Student: What is the target, and where does the binder sit?

Tutor: It is bacterial ribosome-binding factor A, which helps the small ribosomal subunit mature. The binder, a nanobody, is modelled against a mostly helical patch. All structures and binding outcomes here are computed predictions, not measurements.

Student: The target sequence is MSDNIKLLRTQSILKEIIPEALSQLNDPLLRGLCVVDVECKRGKYDAFIYLDKMGLSELEQAEILNKLKKVNGYLQSYCREAEGWFRAPKFHFKFDDTLERQNQMDALFDKISKELKKDD

The starting nanobody is QVQLQESGGGLVQAGGSLRLSCAASGSIDYVLQEGWYRQAPGKEREFVATINLVGKINYADSVKGRFTISRDNAKNTVYLQMNSLKPEDTAVYYCAVKEGDDDDVDSSSHYWGQGTQVTVSS

Co-folded model of the target and the binder:
């Protein structure tokens, strides 16, 4: 399996497992988080988990990010046990504007699609 | 640290049932595994049942089909339902917790309860 396919598979798995692991926590602020995307860096050493703002204030977002720093070991252990991985990545959480990210991706996709049509 | 308290032991006739409870208290990072072990007089402590953080359960062959482990996360309590008890089940039953370390995922700490006596008479 190529490194690109393994990375995409890892990102897809984490999009499913991270919400499941968070849902087991007693803290209601963490249980309700919505994961919108996962981006792995340096292979499987680091994973960036992008969260939907969901109308949370800036103060609430900062509080949640501080709490999430303290659950990295739990999340890594959960992933290792659930998937049989020898090593799980370190997780980095960010709140993201889902609409702005979507607009940037749509613009890029339109550009690529126009280039492909031009060659036909 | 973590403190474990077992309860529910006692004297019972063969074929009877008991339910053991283990309540955990204290400061816990996160639980990797919870379980029950037992030690009969003159024997080494042996595995009975475990449940891990993703809910995977394992039983010793000698208790499969008769014992059921379960947990109540809201009460930080793990249970062992023991049915169809035999004199061979007579032992001190110990609760155990394996705690993970947020700073080192390859590290863990183990905690044991004081034990509760289960005696099964013929």

Numbering runs straight along each chain, with no antibody scheme. What touches what?

Tutor: In CDR1, binder Tyr30 lies against target Gly73, Tyr74 and Ser77. In CDR2, Leu53 and Val54 together cover target Tyr74, Ser77, Tyr78, Glu81 and Ala82, while Asn52 hydrogen-bonds to Glu81. In CDR3, Val105 touches target Gly73 and Gln76, and Asp106 pairs with target Arg80.

Student: What does the first step, D29L, Q33S and G100Y, do?

Tutor: Predicted affinity falls sharply. None of these binder positions had a steady contact, and the variant cannot be placed reliably, so contacts don't explain the loss.

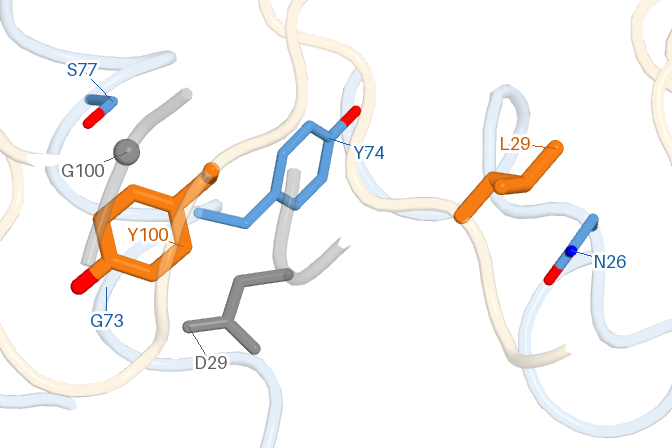
G100Y and D29L near target Asn26, Gly73, Tyr74 and Ser77, with old side chains gray, new ones orange and target residues blue. The close-ups each come from a single predicted structure, whose polar contacts are dashed; the text follows the consensus of the predictions, so the two can differ.

Student: And L53M with G100Y?

Tutor: The pair is predicted to be very harmful. Flexible methionine replaces a leucine that lay across the target helix, but without a trustworthy pose, neither replacement can be singled out.

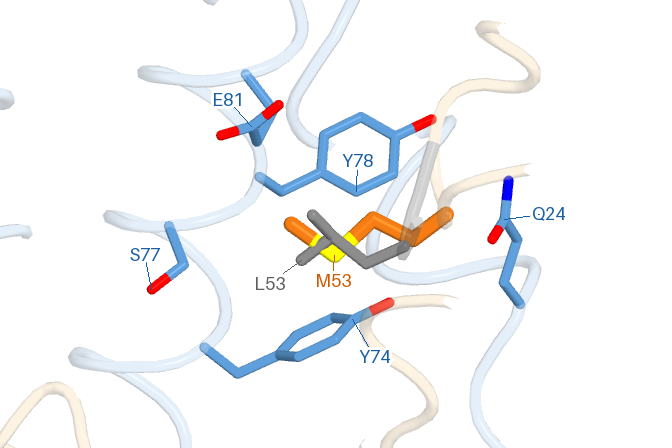
L53M beside target Tyr74, Ser77, Tyr78 and Glu81.

Student: What about Y30H, L53A and D102R?

Tutor: Binding becomes far less likely, by the model, and no dependable pose emerges. Two contacting side chains shrink, and binder position 102 turns positive near target Lys70. Lost surface and repulsion are both possible causes.

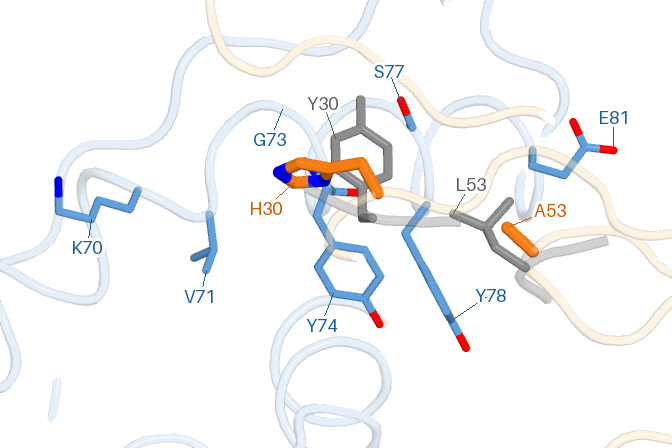
Y30H and L53A laid onto the earlier pose, near target Gly73, Tyr74, Ser77 and Tyr78.

Student: Suppose D29L, L53M and G100Y come together?

Tutor: Predicted affinity again falls steeply, with the placement unresolved. All three add hydrophobic surface or flexibility, but that evidently isn't enough in this background.

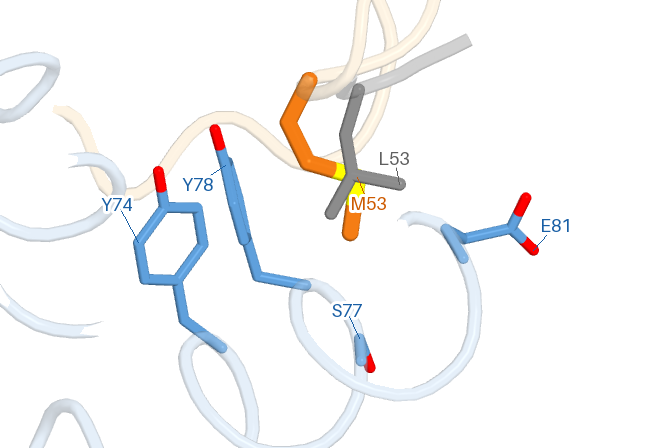
L53M with target Tyr74, Ser77, Tyr78 and Glu81.

Student: How about L32I, L53A and V54G?

Tutor: They are predicted to be strongly harmful, leaving no reliable pose. Binder Leu32 only grazed target Ser77, but trimming Leu53 and Val54 plausibly uncovers target Tyr78. The starting design remains the current lead.

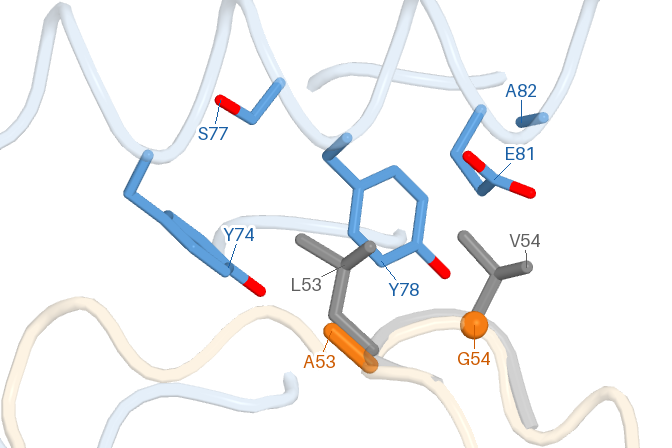
L53A and V54G laid onto the earlier pose, by target Tyr78, Glu81 and Ala82.

Student: What happens with G100Y and D102P?

Tutor: Predicted affinity rises, and this becomes the current lead. Where glycine offered no steady contact, binder Tyr100 rests against target Val71, Gly73 and Tyr74 and hydrogen-bonds to the backbone of Lys70 and Gly73. Binder Pro102 leans on Lys70, which aspartate only brushed.

The pose shifts too: binder Tyr30 leaves Gly73 for target Leu25 and Val71, and binder Asp29 hydrogen-bonds to target Asn26. Since G100Y appeared in earlier losses, proline may help by stiffening CDR3, though it isn't tested alone.

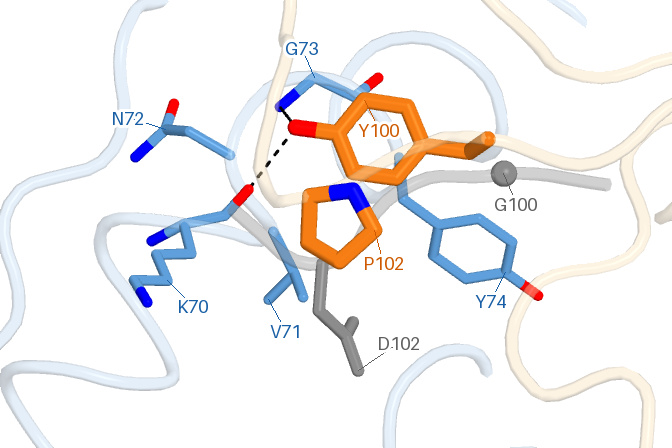
G100Y and D102P by target Lys70, Val71, Gly73 and Tyr74, with the old binder laid onto the new pose.

Student: On that lead, what do D29L, L53M and V105G do?

Tutor: The model finds binding more likely, so all three carry forward. Binder Leu29 nestles against target Asn26 and Asp27 and bonds with Asn26 backbone to backbone, while binder Tyr30 gains a hydrogen bond to Asp27. Removing a negative charge near that aspartate may help. Binder Met53 keeps leucine's contacts except Glu81, and Gly105 gives up a faint touch on target Lys70. D29L and L53M featured in losses earlier, so context seems to matter.

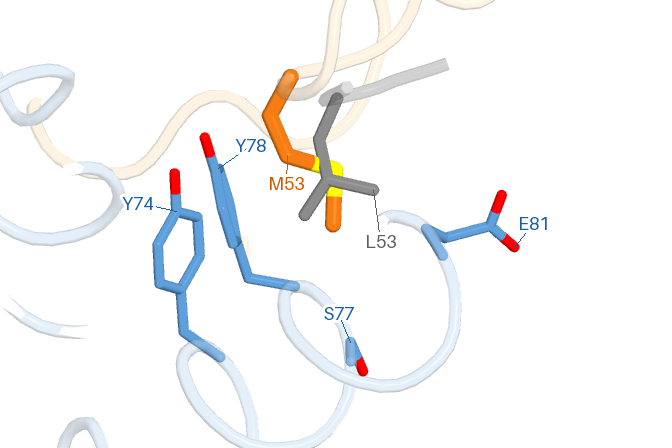
L53M against target Tyr74, Ser77, Tyr78 and Glu81.

Student: And L29D with Y100F?

Tutor: Predicted affinity falls. Lacking the hydroxyl, binder Phe100 loses both backbone hydrogen bonds and the Val71 contact, though it still meets target Gly73 and Tyr74. Binder Asp29 hydrogen-bonds to target Asn26 but loses leucine's packing, and Tyr30 releases target Asp27. Either replacement could be responsible.

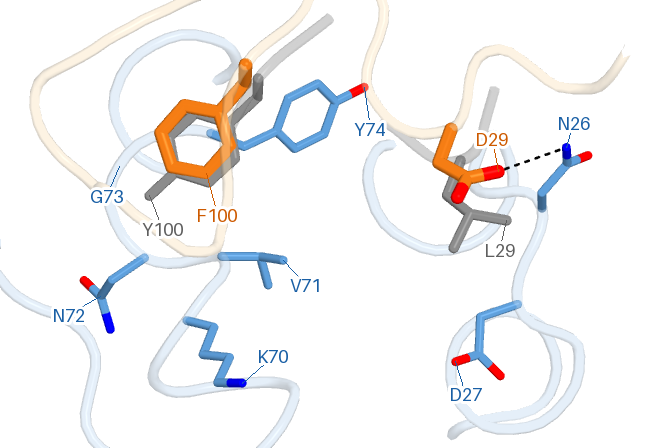
Y100F and L29D with target Asn26, Asp27, Lys70, Gly73 and Tyr74.

Student: What comes of Y100E and P102L?

Tutor: They are predicted to be severely harmful, and the model cannot settle on a placement. Glutamate probably suits the uncharged surface around target Val71 and Gly73 poorly, and leucine lacks proline's restraint on the loop.

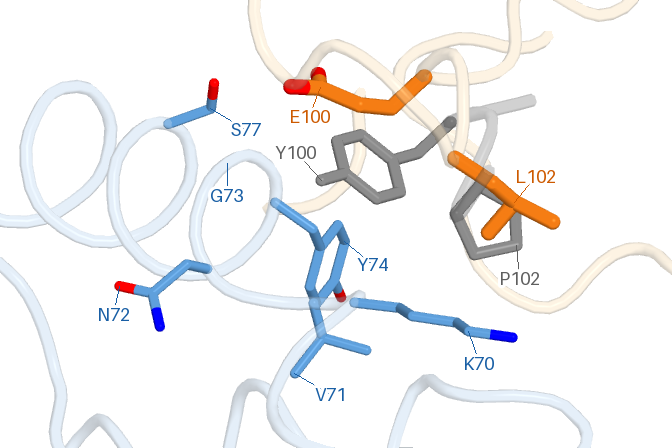
Y100E and P102L near target Lys70, Val71, Gly73 and Tyr74.

Student: How do L29E, M53F and S109K fare?

Tutor: Binding is less likely, by the model. Binder Glu29 hydrogen-bonds to target Asn26 and reaches Leu25 but leaves Asp27, perhaps repelled. The bonds from binder Ile28 to Asn26 and Tyr30 to Asp27 disappear. Binder Phe53 keeps methionine's contacts and adds target Glu81, while position 109 has no steady contact either way. Extra contacts don't guarantee a gain.

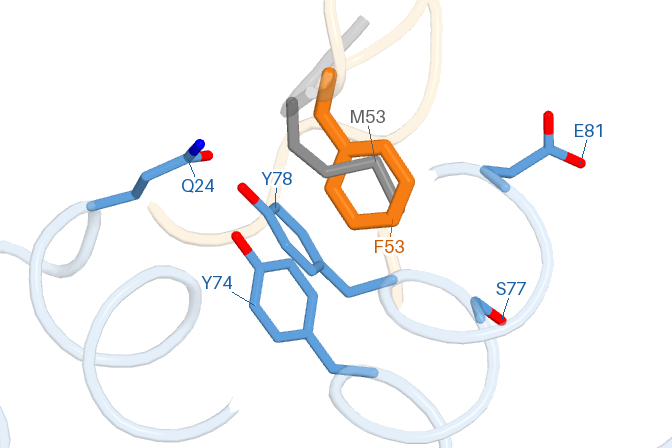
M53F beside target Tyr74, Ser77, Tyr78 and Glu81.

Student: What about Y100F with P102T?

Tutor: Predicted affinity falls a long way. Binder Phe100 again lacks the backbone bonds. Thr102 still touches target Lys70, but neighboring binder Asp103 loses its salt bridge to that lysine, possibly because the loop loosens. A new salt bridge from binder Lys56 to target Glu81 doesn't compensate.

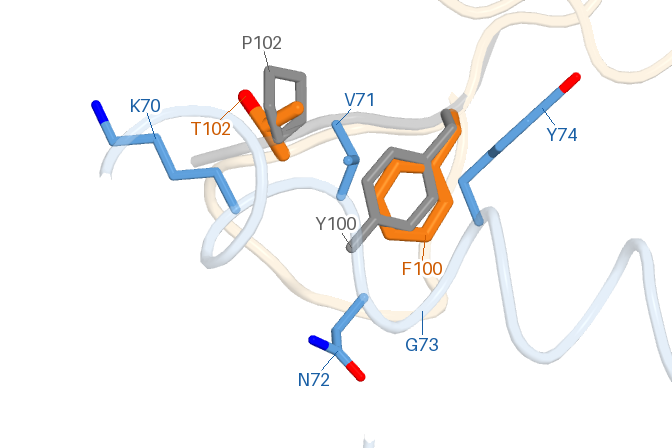
Y100F and P102T near target Lys70, Val71, Gly73 and Tyr74.

Student: And S27T with S109K?

Tutor: The pair is predicted to be helpful and joins the current lead. Binder Thr27, one methyl larger, sits against target Asn26, which serine hardly reached. Binder Lys109 makes no steady contact. That points toward threonine, but this step doesn't separate them.

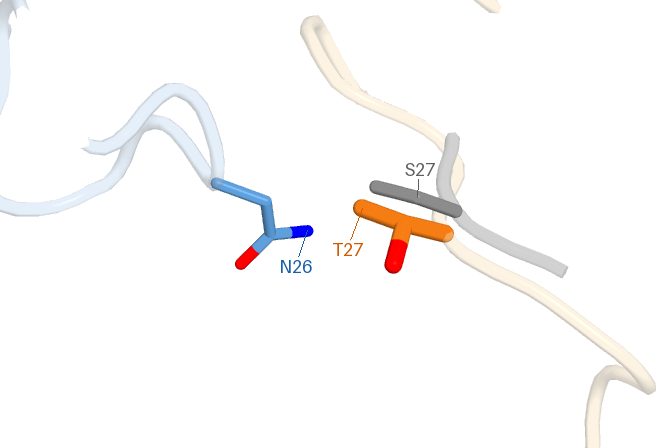
S27T next to target Asn26.

Student: What follows from I28L and D103P?

Tutor: The model makes binding much less likely. Binder Leu28 keeps the backbone hydrogen bond to target Asn26, but Pro103 cannot form aspartate's salt bridge with target Lys70. Binder Thr27 also slips from Asn26, and Tyr30 loses its bond to target Asp27, so both loops may contribute.

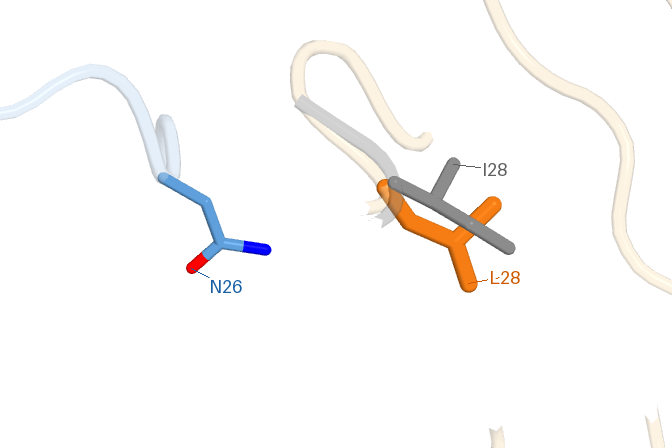
I28L next to target Asn26.

Student: How about L29I and M53Q?

Tutor: There is a large fall in predicted affinity. Binder Ile29 touches target Leu25 and Asn26 but loses Asp27 and the backbone pairing; branching near the backbone may distort CDR1, as Ile28 and Tyr30 lose their bonds too. Binder Gln53 hydrogen-bonds to target Ser77 and keeps Tyr78 but abandons Tyr74, perhaps being too polar for that aromatic surface.

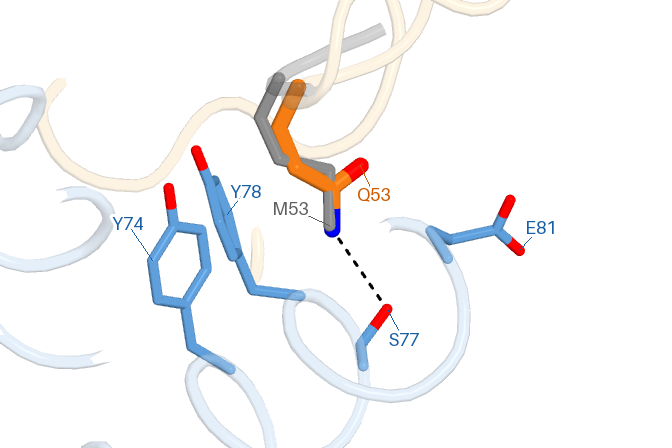
M53Q with target Tyr74, Ser77, Tyr78 and Glu81.

Student: And T27V, I28L and Y30F?

Tutor: Together they are predicted to be very harmful. Binder Val27 and Leu28 merely graze target Asn26, and Leu29 loses its backbone bond there. Binder Phe30 keeps target Leu25 and Val71 and adds Tyr74, but has no hydroxyl for Asp27. Binder Tyr100 also loses its bond to target Lys70. The polar network seems to unravel, with no single cause isolated.

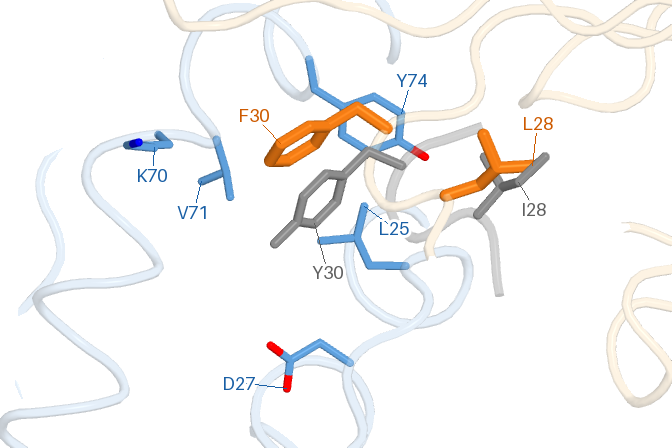
Y30F and I28L near target Leu25, Asp27, Val71 and Tyr74.

Student: Which design is best overall?

Tutor: The one carrying S27T, D29L, L53M, G100Y, D102P, V105G and S109K. Its interface is confidently modelled, and its predicted affinity is far above the start's.

Its sequence is QVQLQESGGGLVQAGGSLRLSCAASGTILYVLQEGWYRQAPGKEREFVATINMVGKINYADSVKGRFTISRDNAKNTVYLQMNSLKPEDTAVYYCAVKEYDPDDGDSSKHYWGQGTQVTVSS

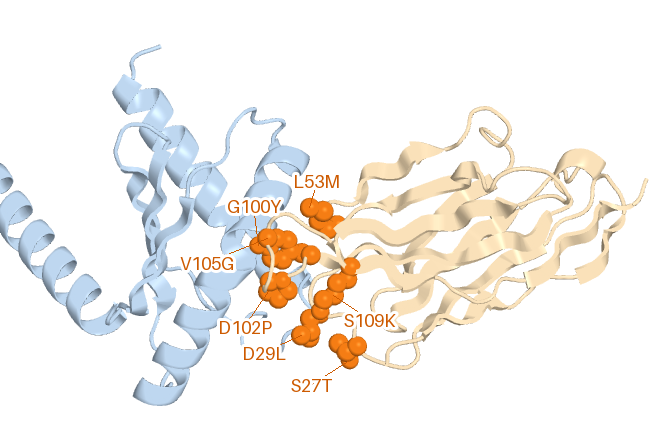
The whole final complex, target pale blue and binder pale orange, with side chains that differ from the start as orange spheres.

Student: So what does this target want?

Tutor: The predictions favor covering three areas. At the target's Leu25 to Asp27 loop, they favor binder Thr27, Ile28 and Leu29 fitted around Asn26 with backbone hydrogen bonds, and Tyr30, whose hydroxyl can reach Asp27.

From target Lys70 to Tyr74, they favor a ring that can also hydrogen-bond, binder Tyr100, with rigid Pro102 and acidic Asp103 meeting Lys70.

Along target Tyr74, Tyr78 and Ala82, they favor hydrophobic side chains, binder Met53 and Val54, with polar Asn52 and Lys56 at target Glu81.

They disfavor designs that strip either binder tyrosine's hydroxyl, abandon Pro102 or Asp103, put leucine at 28 or an acid or isoleucine at 29, or make 53 small or polar. Since replacements always came in groups, each individual preference remains an inference.